Designing a minibinder against a spirochaete acylphosphatase

The site on this acylphosphatase, from an unclassified member of the Spirochaetota, is built largely of loops and mixes exposed backbone with arginines, amides and tyrosines. A binder must pay for stripping water from the polar groups while also fitting against the aromatic rings. All structures and binding outcomes here are computed predictions, not measurements.

The target sequence, possibly one domain of a larger protein, is: MARRLILHGRVQGVCCRQYCSTYARNMGLSGAATNLYDGTVEVLLDTDDGIAIERYISALESNPRRVQFYGMIESIDSVDYTGAVRGDYRF

The starting binder, 86 residues long, is: SKETKKLIKDILNKIAGKLDDVLDPLMPAIMSGLREILEEELGTGGKAEKKIQKIEKEVAKKVSEVFTVITNAILEANKKVLEKNL

Co-folded model of the target and the binder:
């Protein structure tokens, strides 16, 4: 069981996939980030730890470590995911 | 067909990733150049730093909006070609 996040906002062309990877690695989470052609970023987290997932989402929204990110995440959708955890930007 | 639509979607997602591979490094290069110029013209620290940070945020937003327009145009053109040929 994994988690699928869809990031909305100014999230492409702004180092968002690297931003997502940095927080995931800081928290020991594996997954992948993929730019979707509708302008969103998909993040697949290879965990079913709900507490870890919520901490990750909070970190992306608040940026407590001041990781360089030139965009703005306006909202994050979250659903359970039951497929292969793959994407164009792995972490 | 359903299979063809999925293939086109997958290709377009990969193209979006490749475009971002170019745009992601371009953004910090632009912003670094802007910062150097602003520090030279306005100085550093205190009041100058606050003004520079405000300008940087606004420029990054506008550059990002331009990137979105360009990306959408390229993806739409690719989608039309793929739909015609696949």
């Amino acid at each position: 069981m994994a988690r699928r996040l869809i990031l909305h906002g100014r999230v492409q062309g702004v180092c968002c996939r690297q931003y997502c990877s940095t927080y995931a690695r800081n928290m020991g989470l594996s997954g992948a980030a993929t730019n979707l052609y509708d302008g969103t970023v998909e993040v697949l987290l290879d965990t079913d730890d709900g507490i870890a997932i919520e901490r990750y989402i909070s970190a992306l929204e608040s940026n407590p470590r001041r990781v360089q990110f030139y965009g703005m995440i306006e909202s994050i959708d979250s659903v359970d995911y039951t497929g292969a955890v793959r994407g164009d930007y792995r972490f | 067909s359903k299979e063809t639509k999925k293939l086109i979607k997958d290709i377009l997602n990969k193209i979006a990733g490749k475009l971002d591979d170019v745009l992601d490094p371009l953004m910090p290069a632009i912003m670094s150049g802007l910062r150097e110029i602003l520090e030279e013209e306005l100085g550093t620290g205190g009041k100058a730093e606050k003004k520079i940070q405000k300008i940087e945020k606004e420029v990054a937003k506008k550059v990002s909006e331009v990137f979105t327009v360009i990306t959408n145009a390229i993806l739409e053109a690719n989608k039309k070609v793929l739909e015609k040929n696949l």

The binder's first helix runs across the site from the target's Y37, past the G13–C15 loop and R17, to Y70, with the second helix alongside. Each mutant is made from the best design so far and compared with it.

Mutant 1. The first replacement is D to W at position 24, in the first helix. The aspartate hydrogen-bonds to the backbone of target V14 and C15, rests against C15 and forms a salt bridge with R17. Computed binding goes down sharply, and the binder cannot be placed with confidence. A bulky, neutral indole probably cannot stand in for a small carboxylate that serves both the loop backbone and the arginine.

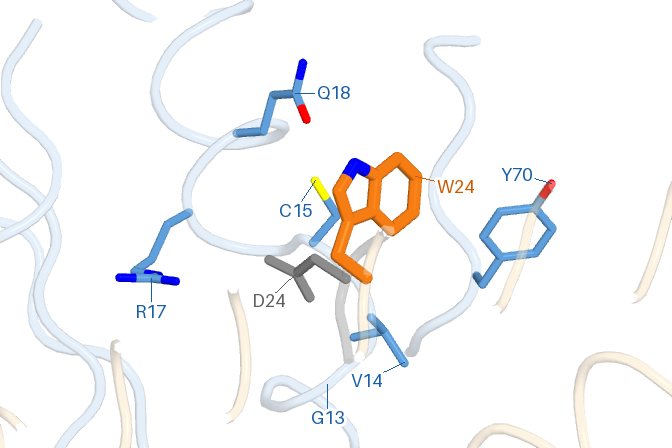
D to W at position 24 near target V14, C15 and R17, with the old side chain gray, the new one orange and target residues blue. The close-ups each come from a single predicted structure, whose polar contacts are dashed; the discussion ignores those that don't recur across predictions.

Mutant 2. Next comes D to E at position 20, a turn earlier. This aspartate touches target Q12, R17 and N35, hydrogen-bonds to N35 and the G13 backbone, and pairs with the charge of R17. The replacement is predicted to impair binding. Glutamate keeps the hydrogen bonds but loses the salt bridge, and binder D24 lets go of V14 and C15. The extra methylene seems to push the helix out of fit with the loop.

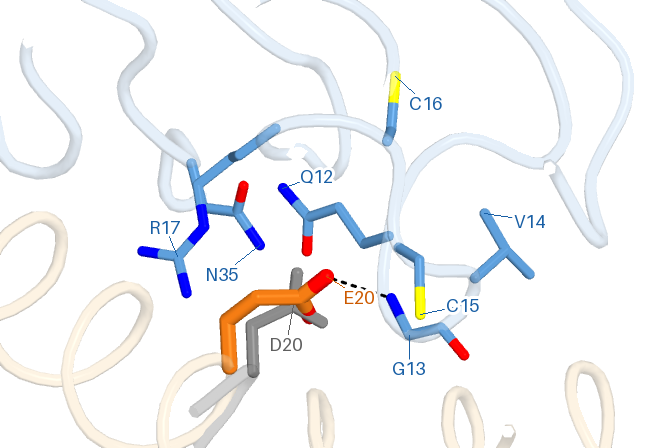
D to E at position 20, with target Q12, G13, R17 and N35.

Mutant 3. D to V at position 24 again replaces the aspartate that holds the target's V14–C15 backbone and R17. The result is a large predicted loss. Valine touches target G13 and C15 but makes neither the hydrogen bonds nor the salt bridge, and binder D20 loses some packing. Since a small residue also fares badly, the missing carboxylate looks more important than bulk.

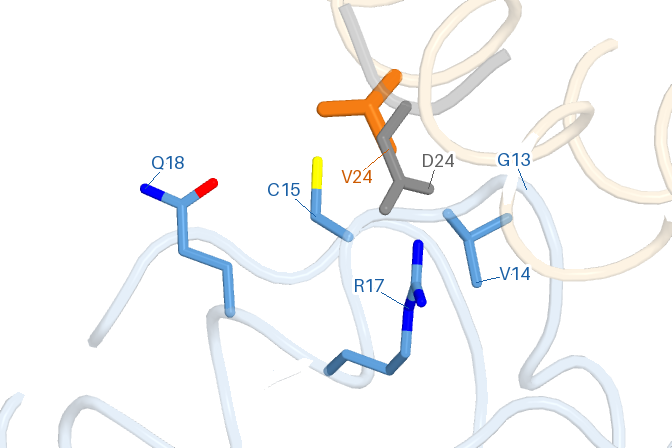
D to V at position 24, with target G13, V14, C15 and R17.

Mutant 4. M to Y at position 27 changes a first-helix methionine lying against target Y70. This mutant is expected to be a much weaker binder. The tyrosine reaches target G13 and V14 as well as Y70, but binder P28 comes away from Y70 and binder F67 from G13. The rigid ring may crowd out neighbours that a flexible methionine accommodates.

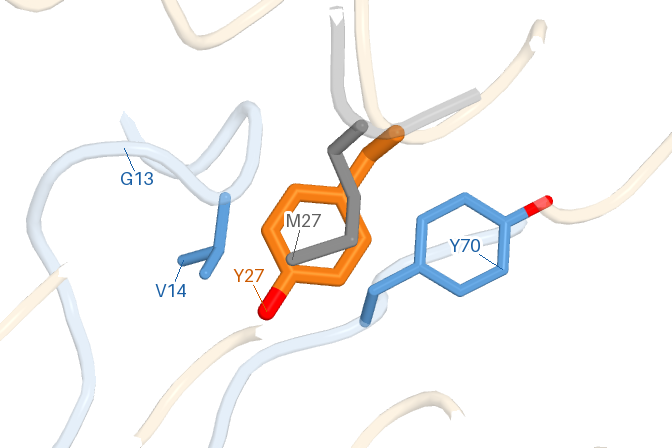
M to Y at position 27, with target G13, V14 and Y70.

Mutant 5. D to K at position 24 reverses the charge facing target R17 and the V14–C15 backbone. This is predicted to diminish binding greatly, and no reliable bound arrangement emerges. Lysine cannot accept hydrogen bonds from backbone amides and should repel the arginine. Like tryptophan and valine, it lacks the anion this spot appears to need.

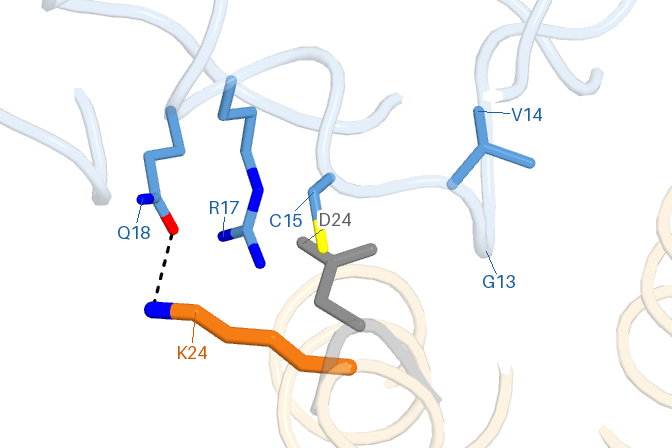
D to K at position 24, with target V14, C15 and R17.

Mutant 6. This combines N to D at position 13, A to Q at position 16 and A to K at position 60. The asparagine touches target L36 and hydrogen-bonds to the Y37 backbone, A16 sits against target N35, and A60, in the second helix, grazes target R10 and Y70. Computed binding falls steeply, leaving the binder's placement uncertain. Crowding at N35 or repulsion from R10 could contribute, but the replacements cannot be judged separately.

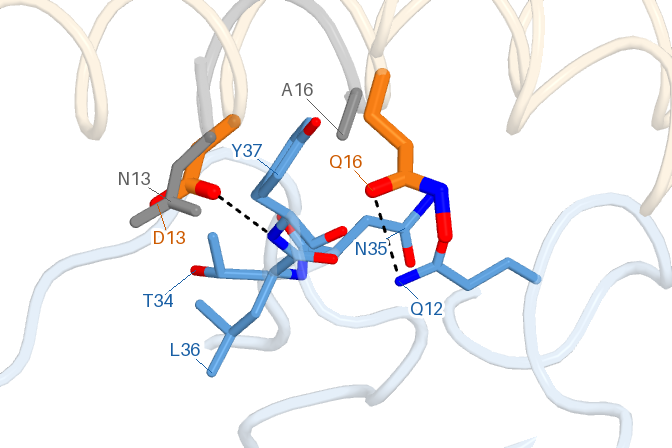
N to D at position 13 and A to Q at position 16, with target Q12, N35, L36 and Y37.

Mutant 7. T to A at position 68 alters a second-helix residue with no lasting contact with the target. It is predicted to improve binding, and becomes the best design so far. Alanine makes no steady contact either, so the interface offers no explanation. It does favor helices more than β-branched threonine does, and may steady the binder's fold.

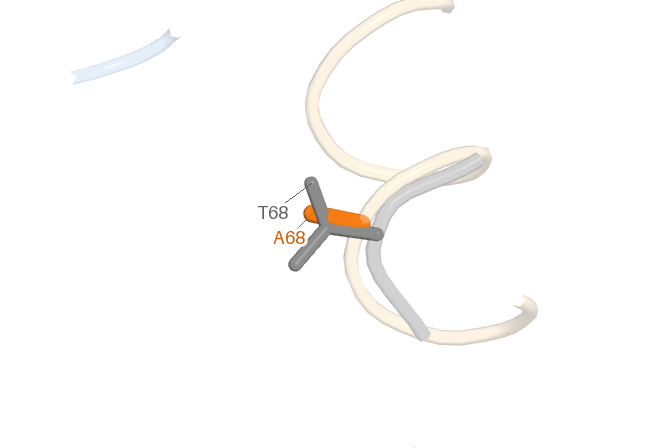
T to A at position 68, with no target residue close enough to be drawn.

Mutant 8. With A68 carried forward, the replacements are N to D at position 13, F to L at position 67 and L to V at position 75. N13 meets target L36 and the Y37 backbone, while in the second helix F67 covers target G13 and L75 touches Y37. The predicted loss is large. D13 and V75 preserve the old contacts, and L67 only brushes G13. Thinner cover over the glycine or the new charge might be responsible, though neither is isolated.

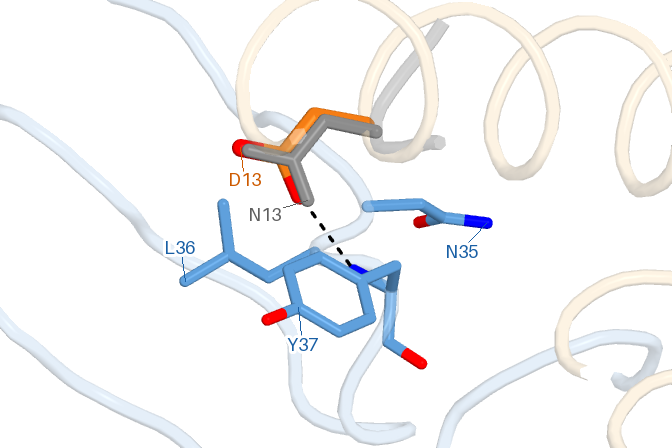
N to D at position 13, with target N35, L36 and Y37.

Mutant 9. P to K at position 28 replaces a proline within the first helix that contacts target C15 and Y70. Computed binding goes up, and the lysine is kept. It stays against C15 and hydrogen-bonds to target Q18, while binder A60 settles against Y70. The gain could come from these contacts or from restoring the helical backbone NH that proline lacks. Binder D20 loses its salt bridge to R17, so that pairing appears dispensable.

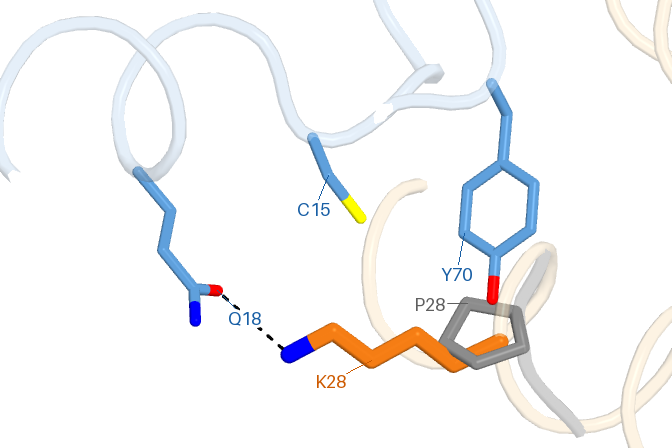
P to K at position 28, with target C15, Q18 and Y70.

Mutant 10. Here the replacements are N to L at position 13, D to Y at position 20 and L to M at position 23. N13 bonds to the target's Y37 backbone, D20 bonds to N35 and the G13 backbone, and L23 just reaches G13. Together they are predicted to impair binding severely. L13 and Y20 touch the target without those hydrogen bonds, M23 remains marginal, and binder G17 loses its backbone bond to target R17. Nonpolar contact seems a poor exchange for the polar network.

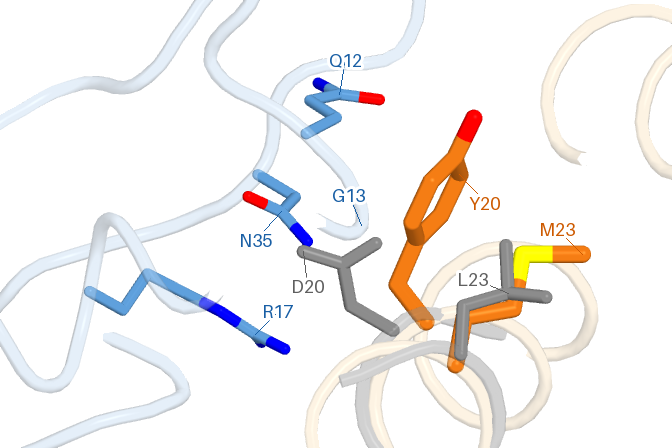
D to Y at position 20 and L to M at position 23, with target Q12, G13, R17 and N35.

Mutant 11. D to Y at position 20 now appears alone, replacing the aspartate that touches target Q12 and bonds to G13 and N35. A much weaker binder is expected, so this replacement suffices for a large loss. Tyrosine bonds to target Q12 and, through its backbone, to R17, but the original bonds go. Binder K9 leaves Y37, and K28 leaves C15 and Q18, suggesting that the ring shifts the whole helix.

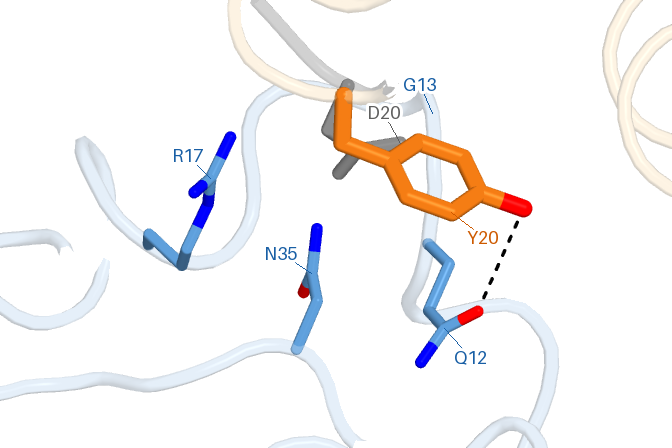
D to Y at position 20, with target Q12, G13, R17 and N35.

Mutant 12. D to T at position 20 puts a small, neutral residue where aspartate bridges target N35 and the G13 backbone. Computed binding goes down. Threonine keeps a hydrogen bond to N35 and touches R17 but misses G13, and binder G17 loses its bond to target R17. Taken with glutamate and tyrosine, this suggests that both aspartate's length and its carboxylate matter.

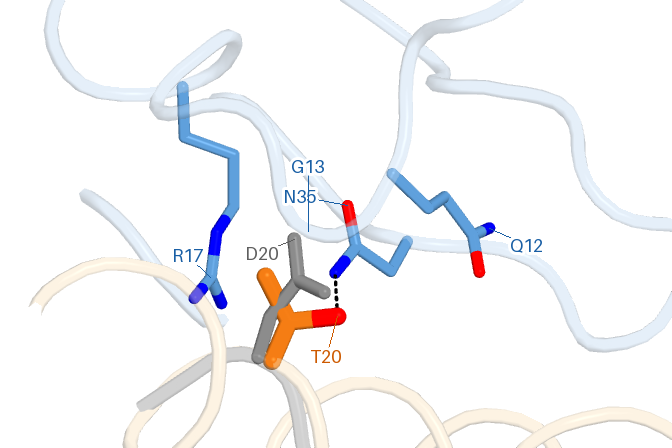
D to T at position 20, with target Q12, G13, R17 and N35.

Mutant 13. This brings together K to E at position 9, A to S at position 16 and K to V at position 28. K9 lies against target Y37, A16 against N35, and K28 touches C15 and bonds to Q18. The combination is predicted to boost binding, and all three are carried forward. E9 still meets Y37, V28 only skims the target, and S16 hydrogen-bonds to Q12 and N35, with its backbone also bonding to N35. A small hydroxyl between these amides is a plausible source of the gain, but serine is not tested alone.

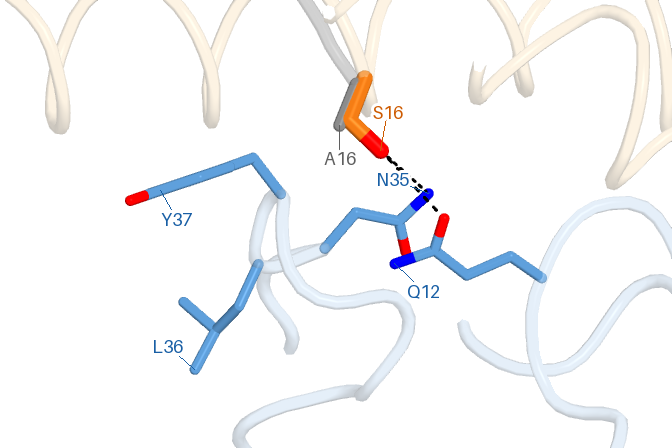
A to S at position 16, with target Q12, N35, L36 and Y37.

Mutant 14. The replacements are L to Q at position 12, D to A at position 20 and M to S at position 27. L12 contacts target Y37, D20 bonds to G13 and N35, and M27 contacts Y70. Computed binding drops a long way. The glutamine and serine still reach their tyrosines, and S27 bonds to the G13 backbone, but A20 hardly engages and binder S16 loses its bonds to N35. Removing the aspartate fits the earlier losses, although the other replacements may contribute.

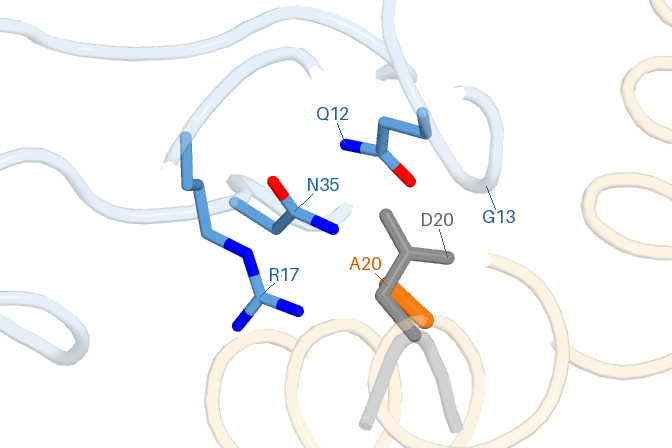
D to A at position 20, with target Q12, G13, R17 and N35.

Mutant 15. L to S at position 75 trims a second-helix leucine resting against target Y37. Predicted binding is essentially unchanged, and leucine stays. Serine makes only glancing contact with the ring, so this packing probably contributes little. Binder S16 also loses its side-chain bonds to Q12 and N35, a caution against crediting them too heavily.

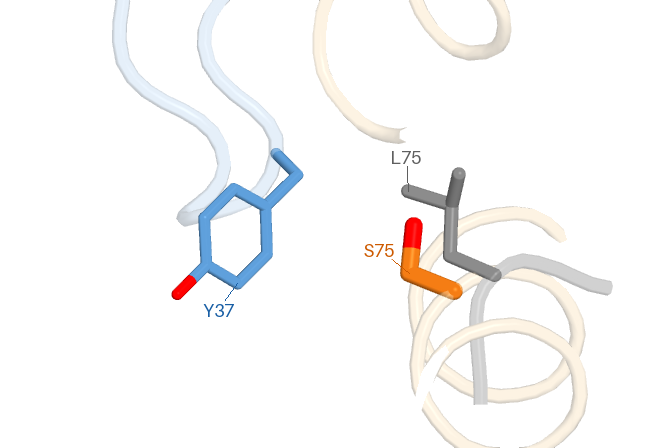
L to S at position 75, with target Y37.

Mutant 16. This combines N to I at position 13, G to K at position 17 and T to L at position 71. N13 meets target L36 and the Y37 backbone, the backbone of G17 bonds to target R17, and T71 grazes target Q12. A large loss is predicted. K17 forms a salt bridge with target D88, but the bonds to R17 and Y37 disappear, and L71 remains peripheral. The new ion pair apparently cannot compensate, though no single replacement can be blamed.

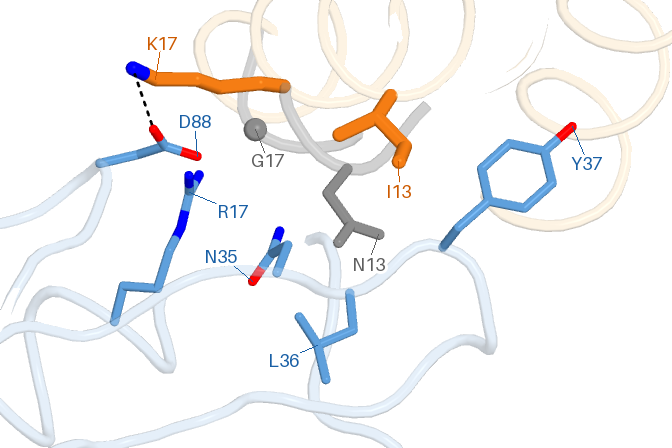
G to K at position 17 and N to I at position 13, with target R17, N35, L36, Y37 and D88.

Mutant 17. E to M at position 9 replaces the glutamate beside target Y37. Computed binding stays about level, and glutamate is retained. Methionine touches the same ring, and binder E76 and K79 also pick up contacts with it. Charge seems to matter little at this edge, where a long side chain can lie along the tyrosine.

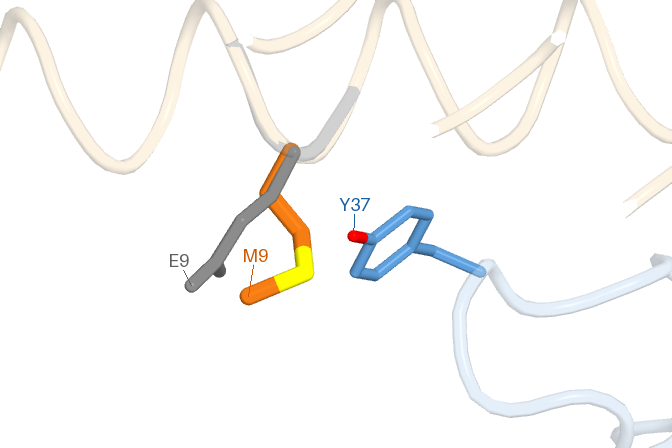
E to M at position 9, with target Y37.

Mutant 18. The replacements are V to D at position 28, F to Q at position 67 and L to Y at position 75. V28 skims target C15, Q68 and Y70, F67 covers G13, and L75 touches Y37. The mutant is expected to be a weaker binder. D28 hydrogen-bonds to target Y70 and Y75 to Q12, but Q67 scarcely reaches G13, binder S16 loses its bonds to N35, and A60 leaves Y70. The added polar contacts may not repay what is displaced.

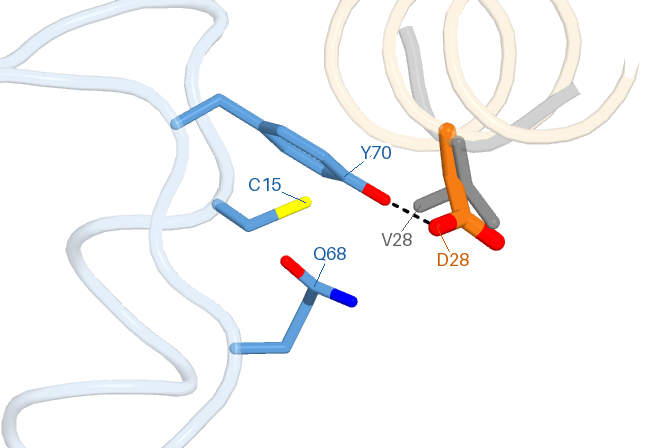
V to D at position 28, with target C15, Q68 and Y70.

Mutant 19. S to D at position 64 changes a second-helix serine that hydrogen-bonds to target R10. It is predicted to diminish binding, even though the aspartate forms a salt bridge with R10 and touches V14. The contacts do not readily explain this; perhaps dehydrating a charge beside valine costs more than the ion pair returns.

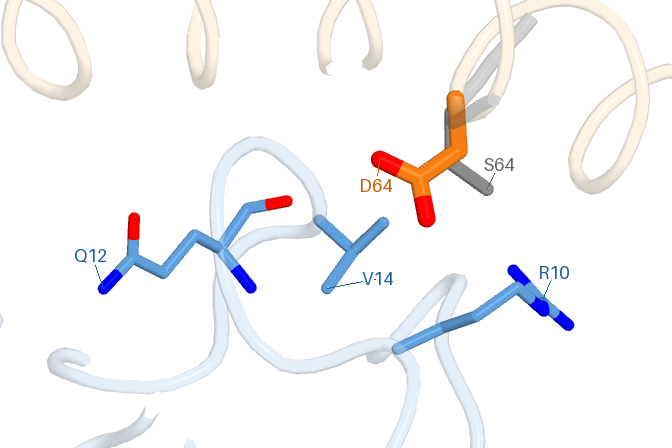
S to D at position 64, with target R10, Q12 and V14.

The best design overall is mutant 13, with a confidently modelled interface and much stronger predicted binding than the start. It carries K to E at position 9, A to S at position 16, P to V at position 28 and T to A at position 68.

Its sequence is: SKETKKLIEDILNKISGKLDDVLDPLMVAIMSGLREILEEELGTGGKAEKKIQKIEKEVAKKVSEVFAVITNAILEANKKVLEKNL

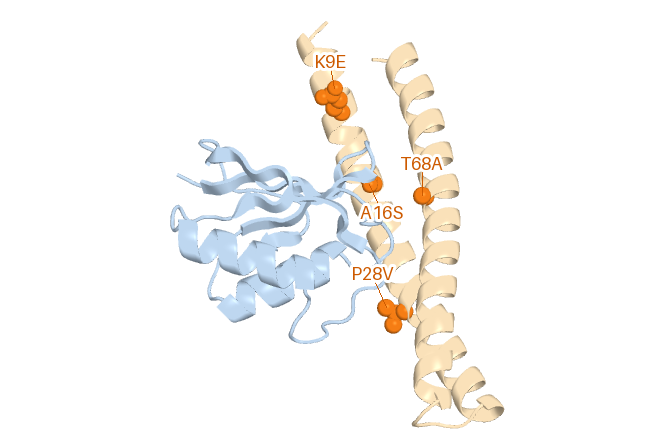
The final complex, with the target pale blue, the binder pale orange and side chains that differ from the start as orange spheres.

Above all, the predictions favor two aspartates on the binder's first helix: D24 for the target's V14–C15 backbone and R17, and D20 for its G13 backbone and N35. Every replacement tried at either position lowers computed binding, even glutamate at 20. Flexible methionine is preferred to tyrosine at 27, against target Y70. The favored design also has a small polar serine at 16, N13 at the target's Y37 backbone, G17 beside target R17 and F67 over target G13, though these positions are only changed in combination.

Binder positions 9 and 75, around target Y37, look tolerant, while neutral serine is preferred to aspartate at 64. The predictions also favor alanine over threonine at 68 and a residue other than proline at 28, possibly for the sake of the helices. They argue against large rings at 20, 24 and 27, and against adding peripheral contacts at the expense of the hydrogen bonds to the target's loop.